User: How do you hold on to a strand face that sets greasy and aromatic side chains right beside glutamates? An oily binder leaves the acids unanswered, and a highly charged one wastes the grease. The target is the papain-like cysteine protease AvrRpt2 from Streptomycetaceae, possibly just one domain of it.
Target: MSSGGFPFVMELQQKPNWCWAATAVSIKKYYEPNSGWLQCLLVDDQLQRGCCENPSVCDEDAFLGTALDAVECLERIVDAPVALQPTVATEINALRPVVAAVIWEGGGGHAVVISAYTDEIISGFPGIVFHEQWVQVQDSEYGPSFIEYDTLRTSYHGSGTWASTFFTKR
Starting binder, a 63-residue minibinder: NREREQRVNYEEFLKLKELFLELAKKNGLDNEDIARRIFFYMLRKYRKADFDEMVELIEEFFQ

Co-folded model of the target and the binder:
């Protein structure tokens, strides 16, 4: 059926609550490899507490949307997961990272980037079709993983549910 | 639960799939749809295997 992907480097988050900053900076550097953005600079832009000099006072969650907008890479936000076909596939084939924002069962959220997909339709016995839908996930905390779309959708790391989607631009 | 996370990445997946399908043809498994189903079964069964381990498992399957 189809597949697509591109090299993407997700920075390791430098503080426990900086997945949003690591994600936004990594997307910016994907689009502009010579970007001077750093996680602490973006966190400082949002919190204004001297976050490069004293990162510990800035170790907080913030809204990924305003962070992506600050680095000029936010296209739009959808308050839902999106289908692998056609939506994720369209973005990845156009070389645009898609952000999946996941909420944990115990509370809190996390953001990951989809950088590749495969969607294979395999014919079984007459009238039976098997779908193999897999995605490459880039994660600033847990590192990259290649997992089934349904796992990202409903049980990322066991409890994570895909709750919203951030589309990106150059 | 990390049991659902695949140790191999997308690029390694593409190489492993190519290897599996080549060996399937060489060993008389001519139905590509059946070969693809077996490959994805192995991919899920051996989620903890790295690339080299998956190559070994695939080669052993066709022994």
């Amino acid at each position: 059926m189809s597949s697509g992907g591109f090299p993407f480097v997700m920075e390791l988050q430098q503080k426990p609550n900086w997945c949003w900053a690591a994600t936004a900076v990594s997307i910016k550097k994907y689009y502009e490899p010579n970007s001077g953005w750093l996680q602490c600079l973006l966190v400082d832009d949002q919190l204004q507490r001297g976050c490069c000099e004293n990162p510990s006072v800035c170790d907080e969650d913030a809204f990924l949307g305003t962070a992506l907008d600050a680095v000029e890479c936010l296209e739009r936000i959808v308050d839902a997961p999106v289908a692998l076909q056609p939506t994720v596939a369209t973005e990845i084939n156009a070389l645009r990272p898609v952000v999946a924002a996941v909420i944990w069962e115990g509370g809190g959220g996390h953001a990951v980037v989809i950088s590749a997909y495969t969607d294979e339709i395999i014919s079984g016995f007459p009238g039976i079709v098997f779908h193999e839908q897999w995605v490459q996930v880039q994660d600033s905390e847990y590192g990259p993983s290649f997992i089934e779309y349904d796992t990202l959708r409903t049980s990322y790391h066991g409890s994570g549910t895909w709750a919203s989607t951030f589309f990106t631009k150059r | 639960n990390r049991e659902r996370e695949q140790r191999v990445n997308y690029e390694e997946f593409l190489k492993l799939k190519e290897l599996f399908l080549e060996l399937a043809k060489k060993n008389g498994l001519d139905n590509e749809d059946i070969a693809r189903r077996i490959f994805f079964y192995m991919l899920r069964k051996y989620r903890k295997a790295d690339f080299d381990e998956m190559v070994e498992l695939i080669e052993e399957f066709f022994q």

Model: No lab measurement of affinity supports any ranking here; structures and outcomes alike are computed. In the starting model, helix 2 of the binder lies over the target's Ile122 and Trp134, with arginines near Glu120, Glu132 and Glu148. Helix 1 and the loop before it cover Phe146 and the strand edge. This start is the first parent.

User: The first candidate pairs N9T with R44K. Binder Asn9, in the loop, makes only slight contact with the target's Gln136 and Phe146. Arg44, on helix 2, forms salt bridges with Glu132 and Glu148 and lies against Trp134. Is predicted binding preserved?

Model: Preserved and improved, by prediction, so this candidate becomes the parent. Thr9 now rests on the target's Pro144. Lys44 keeps the Glu132 salt bridge and touches Trp134 and Glu148. Threonine's methyl group may suit the proline, but the pair can't be split to assign credit.

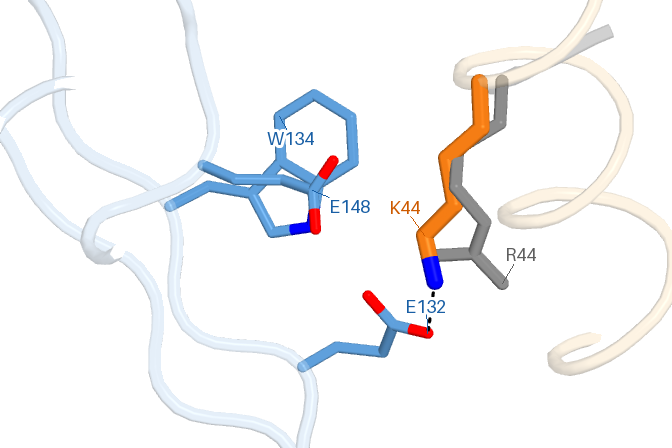
Close-up of R44K near the target's Glu132, Trp134 and Glu148, with the old side chain gray, the new one orange and the target blue. Dashes in these pictures mark polar contacts in a single prediction; some don't hold up in repeat predictions, and the text doesn't count them.

User: Next, Y10F with K44R. Tyr10, on helix 1, sits against the target's Gly4, Ala116, Gln136 and Phe146, and its backbone hydrogen-bonds to Gln136. Lys44 has the contacts you just described. How should this rank against the parent?

Model: Level with the parent in predicted binding, so the parent stays. Phe10 keeps every one of those contacts, and Arg44 regains its salt bridge with Glu148. Probably the aromatic ring matters more here than the hydroxyl.

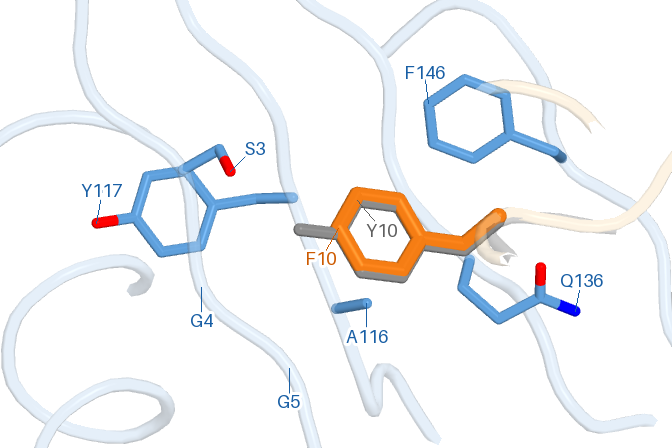
Close-up of Y10F with the target's Ser3, Gly4, Ala116, Gln136 and Phe146.

User: Now two swaps on helix 2: R36Y and F40M. Arg36 pairs with the target's Glu120, bonds through its side chain to the backbone of Ile121 and covers Ile122. Phe40 spans Glu120, Ile122, Glu132 and Trp134. Does the candidate bind more tightly or more loosely than the parent?

Model: Much more loosely, the prediction says, and the parent stands. Tyr36 still touches Glu120 and Ile122 but has no salt bridge, while Met40 reaches only Glu132 and Trp134. The likely cost is a lost positive charge, a lost ring, or both.

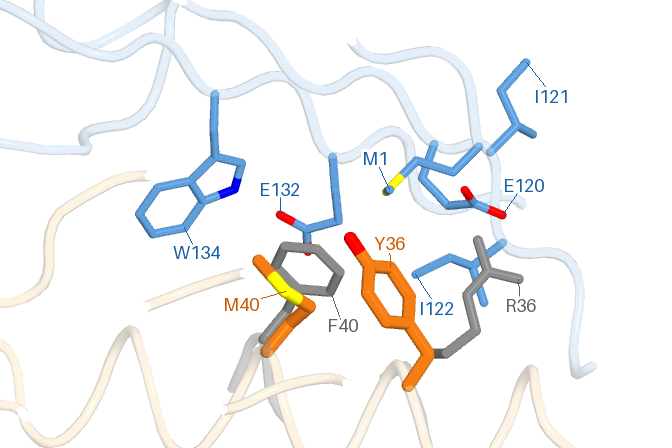
Close-up of R36Y and F40M with the target's Glu120, Ile121, Ile122, Glu132 and Trp134.

User: Same two positions, different chemistry: R36E and F40L, replacing the same arginine and phenylalanine contacts. Is predicted binding preserved?

Model: No, it's predicted to be greatly reduced, and the swaps are dropped. The model can't settle on a placement for this candidate, so there are no new contacts to read. A glutamate at 36 would probably repel the target's Glu120.

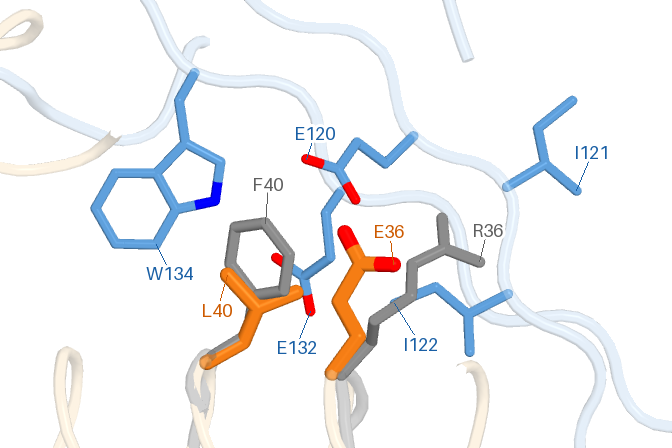
R36E and F40L, with the variant laid onto the earlier design's pose, near the target's Glu120, Ile122, Glu132 and Trp134.

User: Over to the loop, with R4P and E5P. Arg4 rests on the target's Pro144. Glu5 touches Ile147, Tyr156 and His157, and its side chain bonds to the backbone of His157. Where does this candidate rank against the parent?

Model: Above it, by prediction, and it takes over as the parent. Pro4 makes only light contact around residues 142 to 145 and His157. Pro5 keeps Glu5's three neighbors but loses the hydrogen bond. A nonpolar residue may simply suit Ile147 and Tyr156 better than a charged one, though the two prolines' effects aren't separated.

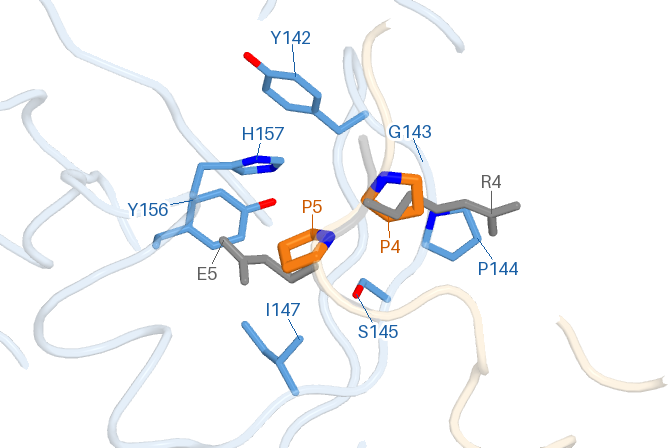
Close-up of R4P and E5P with the target's Pro144, Ile147, Tyr156 and His157.

User: Then D33S with R36H, both on helix 2. Asp33 lies against the target's Ile122, and Arg36 has its Glu120, Ile121 and Ile122 contacts. Tighter or looser than the new parent?

Model: Looser, according to the prediction, though not drastically; the parent is kept. Ser33 bonds to the backbone of Ser123. His36 hydrogen-bonds to Glu120 and still touches Ile122, but the bond to Ile121 is gone. Histidine is often uncharged, so it may answer the glutamate more weakly.

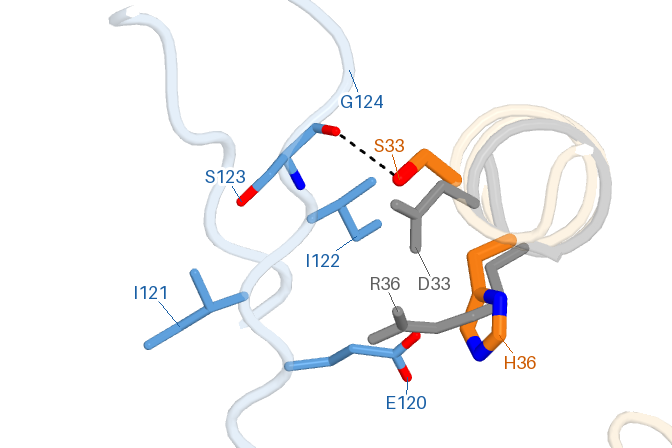
Close-up of D33S and R36H with the target's Glu120, Ile121, Ile122 and Ser123.

User: What about V8T with F13L? Val8, in the loop, pairs backbone to backbone with the target's Phe146. Phe13, on helix 1, covers Thr118 and Phe146. Is predicted binding preserved?

Model: No, the prediction has it far weaker, so neither swap is kept. No reliable placement emerges, and the interface can't be inspected. Leucine's smaller, non-aromatic side chain may cover Phe146 less well, but V8T could share the blame.

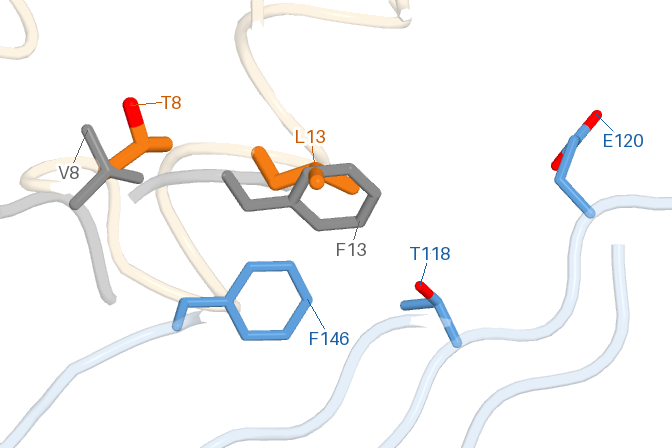
Close-up of V8T and F13L with the target's Thr118, Glu120 and Phe146.

User: Next, Y10M with L43D. In the current parent, Tyr10 hydrogen-bonds to the target's Ser3, lies against Ala116, Gln136 and Phe146, and keeps its backbone bond to Gln136. Leu43, on helix 2, rests on Trp134. How does the candidate rank?

Model: Far below the parent in predicted binding, so the parent remains. The binder shifts. Met10 touches Ala116, Thr118 and Phe146 without the Ser3 bond; Asp43 still meets Trp134, but Pro5 loses Tyr156 and His157. An acid at 43 probably sits poorly against an aromatic ring with glutamates nearby.

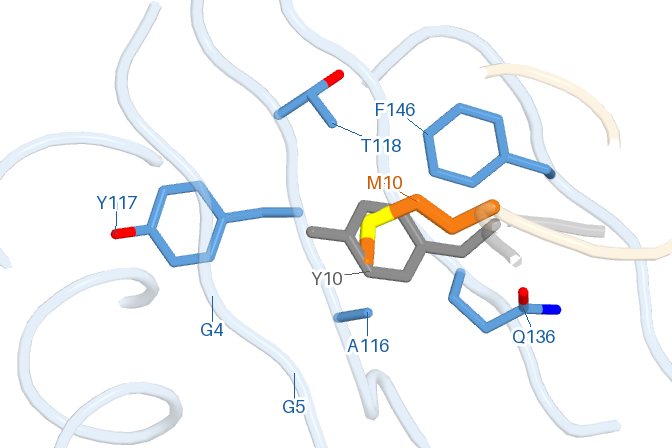
Close-up of Y10M with the target's Ala116, Thr118, Gln136 and Phe146.

User: And Y10L with R37F? Tyr10 has the contacts just listed, and Arg37, on helix 2, covers the target's Ile122 and Phe130. Tighter or looser?

Model: Much looser, by prediction, and the parent is unchanged. Leu10 retains its backbone bond to Gln136 but touches only Phe146. Phe37 meets Phe125 and Phe130, while Arg2 and Glu3 gain contacts at His157. Leucine probably fills the tyrosine's place poorly, though R37F may contribute.

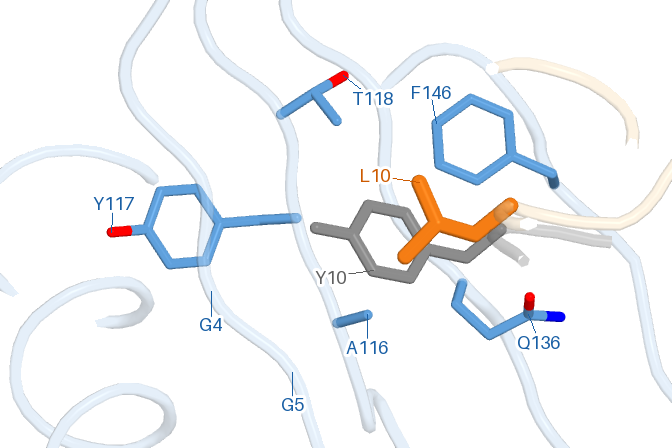
Close-up of Y10L with the target's Ala116, Tyr117, Gln136 and Phe146.

User: Consider E3L with D33L. Glu3, in the loop, makes only glancing contact with the target's Tyr142 and His157, and Asp33 rests on Ile122. Is predicted binding preserved?

Model: No, it's sharply reduced in the prediction, and the parent holds. Leu3 finds the target's Leu12, Glu141, Tyr142 and Gly143, and Leu33 keeps Ile122. Yet Pro5 loses all three of its contacts, so the new grip at position 3 may come at the loop's expense.

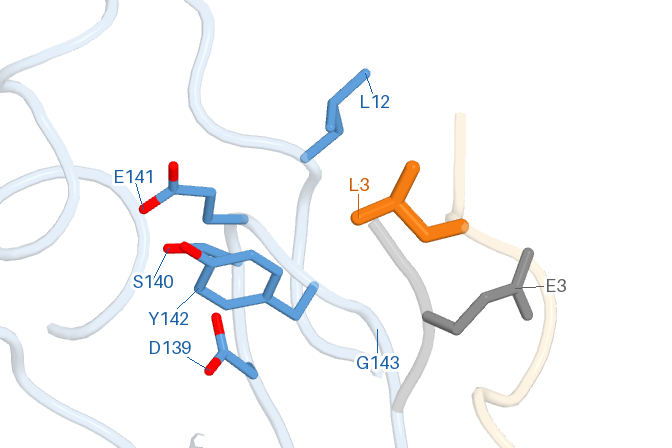
E3L, with the old binder laid onto the new pose, near the target's Leu12, Glu141, Tyr142 and Gly143.

User: P5H with Y10I, then. Pro5 touches the target's Ile147, Tyr156 and His157; Tyr10 has its Ser3 bond and its packing on Ala116, Gln136 and Phe146. Where does this one rank?

Model: Far below the parent, as predicted, so it goes no further. His5 touches Ile147 and Thr151 instead. Ile10 keeps Ala116, Gln136 and Phe146 and adds Thr118, but loses the Ser3 bond. The missing aromatic ring is one plausible cause, and the polar residue at 5 is another.

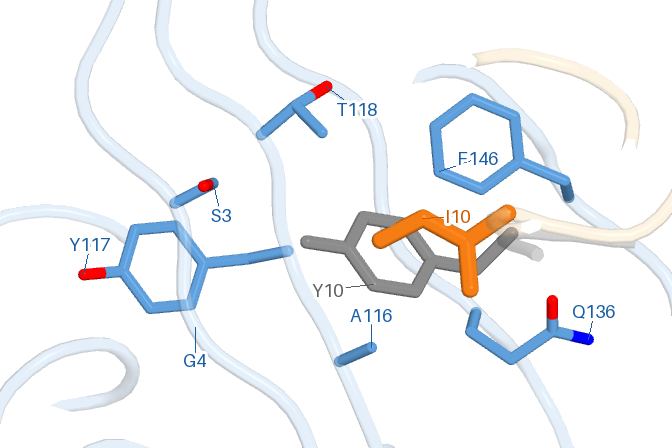
Close-up of Y10I with the target's Ser3, Ala116, Thr118, Gln136 and Phe146.

User: Positions 3 and 33 again, this time as E3Q and D33P, with the same old contacts as before. Tighter or looser than the parent?

Model: Far looser, the model predicts, so the parent stays. Gln3 gains a backbone pairing with the target's His157, and Pro33 touches Ser123 rather than Ile122. Pro5 loses Ile147 and Tyr156. Proline tends to disrupt a helix, which may explain part of this.

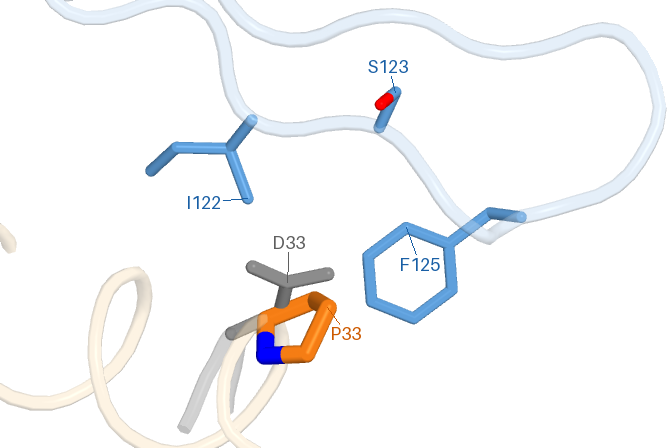
Close-up of D33P with the target's Ile122, Ser123 and Phe125.

User: Try P5L with K44R. Pro5 has its Ile147, Tyr156 and His157 contacts, and Lys44 its salt bridge with Glu132 and its packing on Trp134. Is predicted binding preserved?

Model: Yes, essentially preserved by prediction, but with no gain the parent stays. Leu5 touches the same three residues, and Arg44 adds a salt bridge with Glu148. That fits a preference for a nonpolar side chain at 5 rather than for proline alone.

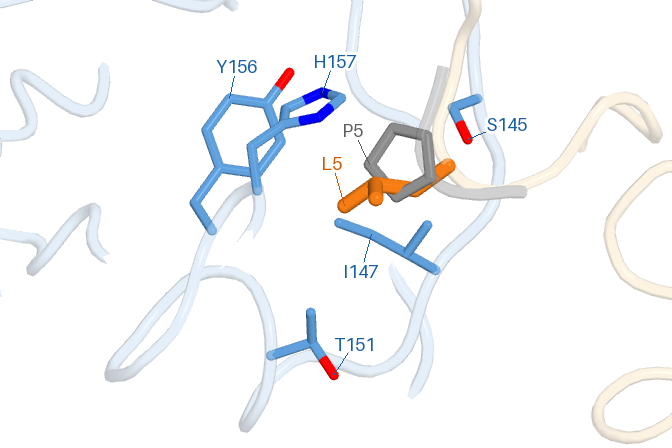
Close-up of P5L with the target's Ile147, Tyr156 and His157.

User: P5Q with L43F? These replace the same Pro5 contacts and Leu43's packing on the target's Trp134. How does it rank?

Model: Far below the parent in predicted binding; both swaps are set aside. Gln5 touches only His157. Phe43 meets Trp134 and Phe146, yet Gln6 loses its backbone bond to Ser145 and Thr9 leaves Pro144. A polar side chain probably suits Ile147 poorly, but the bulkier Phe43 may matter too.

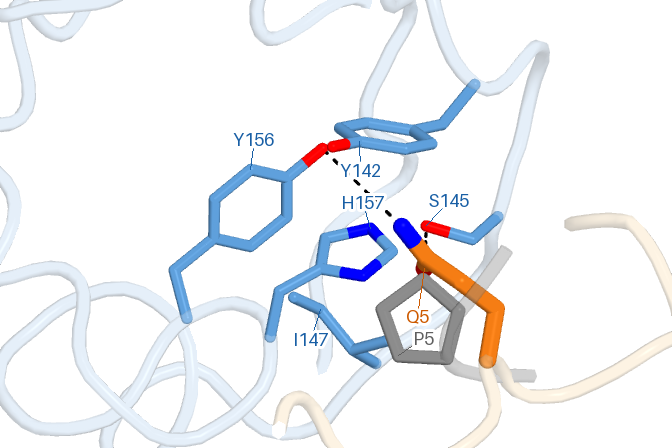
Close-up of P5Q with the target's Ser145, Ile147, Tyr156 and His157.

User: Next, R2K with K44H. Arg2, in the loop, forms a salt bridge with the target's Glu141, while Lys44 has its Glu132 and Trp134 contacts. Tighter or looser?

Model: Much looser, by prediction, and the parent continues. Lys2 makes no steady contact. His44 hydrogen-bonds to both Glu132 and Glu148 and touches Trp134, so its own contacts don't explain the drop. The loop does lose contacts at Tyr156, Ser145 and Pro144, perhaps because Arg2's anchor is gone.

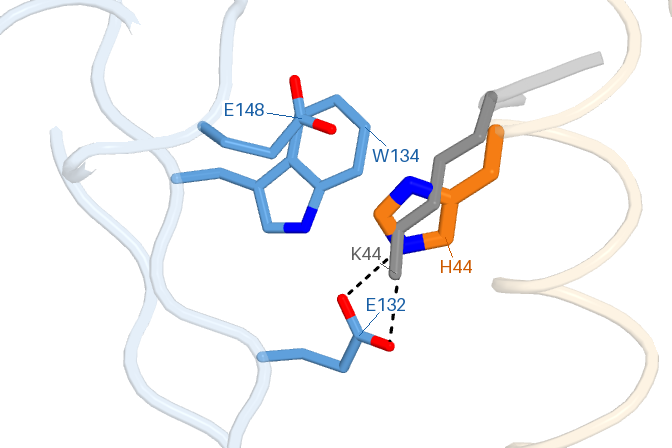
Close-up of K44H with the target's Glu132, Trp134 and Glu148.

User: And P5S with Y10T, which shrink both the loop contact and the helix 1 contact you've described? Is predicted binding preserved?

Model: No, it's predicted to be drastically reduced, and the parent is untouched. The model finds no dependable placement. Both new side chains are small and polar, so they probably cover too little of the target's nonpolar surface.

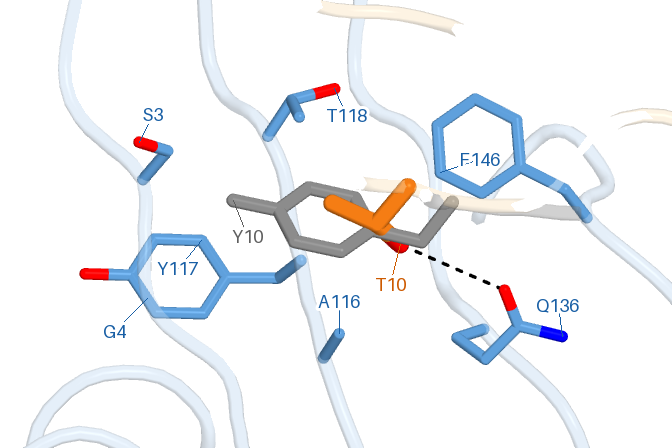
Close-up of Y10T with the target's Ser3, Ala116, Thr118, Gln136 and Phe146.

User: K17E with R36K: Lys17, on helix 1, and Arg36, on helix 2, both form salt bridges with the target's Glu120. How does the candidate rank?

Model: Far below the parent, the prediction says, so the parent keeps its place. Again no placement can be trusted. Glu17 would put like charge near Glu120, a probable penalty; whether Lys36 alone would be tolerated is unknown.

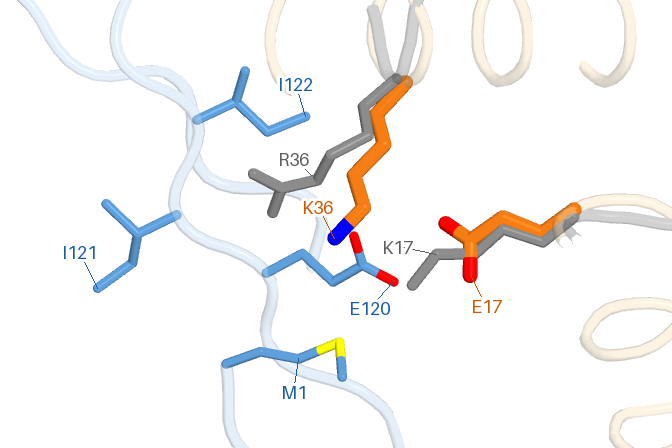
K17E and R36K, with the variant laid onto the earlier design's pose, near the target's Glu120, Ile121 and Ile122.

User: Finally, R37M with F40V. Arg37 covers the target's Ile122 and Phe130, and Phe40 spans Glu120, Ile122, Glu132 and Trp134. Tighter or looser?

Model: Much looser in the prediction, so the parent stands. Met37 keeps both of its neighbors, but Val40 touches only Glu132. Valine is probably too small to cover what phenylalanine covers.

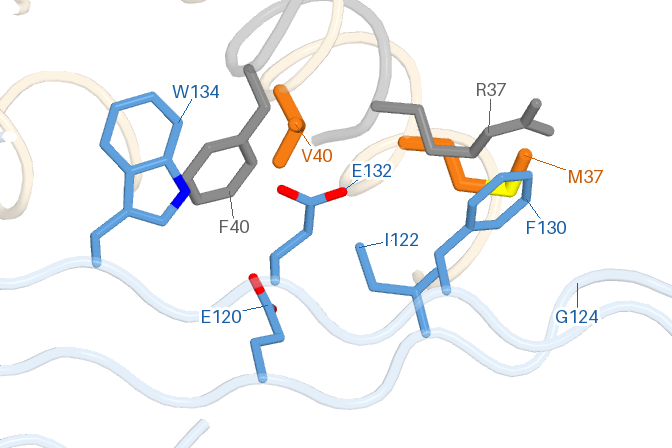
Close-up of R37M and F40V with the target's Glu120, Ile122, Phe130, Glu132 and Trp134.

User: So which design ends up best?

Model: The one carrying N9T, R44K, R4P and E5P, predicted to bind far better than the start.
Final binder: NREPPQRVTYEEFLKLKELFLELAKKNGLDNEDIARRIFFYMLKKYRKADFDEMVELIEEFFQ

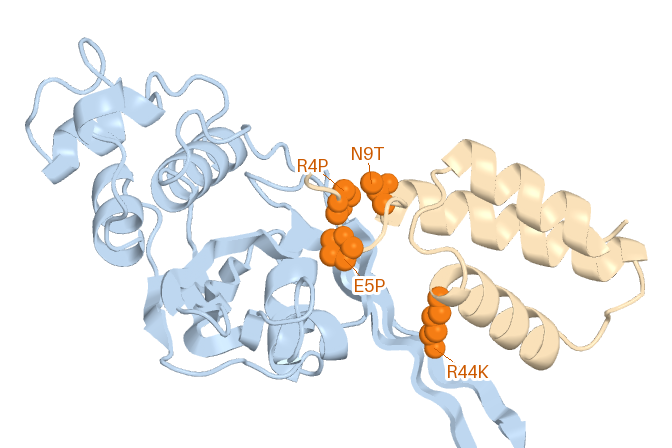
The whole final complex, target pale blue and binder pale orange, with the side chains that differ from the start as orange spheres.

User: What does this target want from a binder, then?

Model: The predictions favor large nonpolar contacts ringed by positive charge. Nearly every candidate changes two positions, so most of these lessons are tentative.

On helix 2, keep Phe40 over Ile122 and Trp134: methionine, leucine and valine all appear in far weaker candidates. Keep Arg36 by Glu120, since tyrosine, glutamate, lysine and, less severely, histidine all accompany losses. Position 44 accepts lysine or arginine near Glu132. Leu43 and Asp33 are best left alone, as every candidate that changes them falls.

On helix 1, position 10 wants an aromatic ring. Phenylalanine holds level, while methionine, leucine, isoleucine and threonine all sit in much weaker candidates. Phe13 over Phe146 and a positive Lys17 near Glu120 also look worth keeping.

In the loop, position 5 favors a nonpolar side chain, proline or leucine, against Ile147 and Tyr156; histidine, glutamine and serine coincide with large losses. Thr9 on Pro144 and Arg2 at Glu141 belong to the best design, though neither is tested alone.

Above all, avoid placing acids beside the target's glutamates, or trading broad side chains for small ones over its nonpolar patches.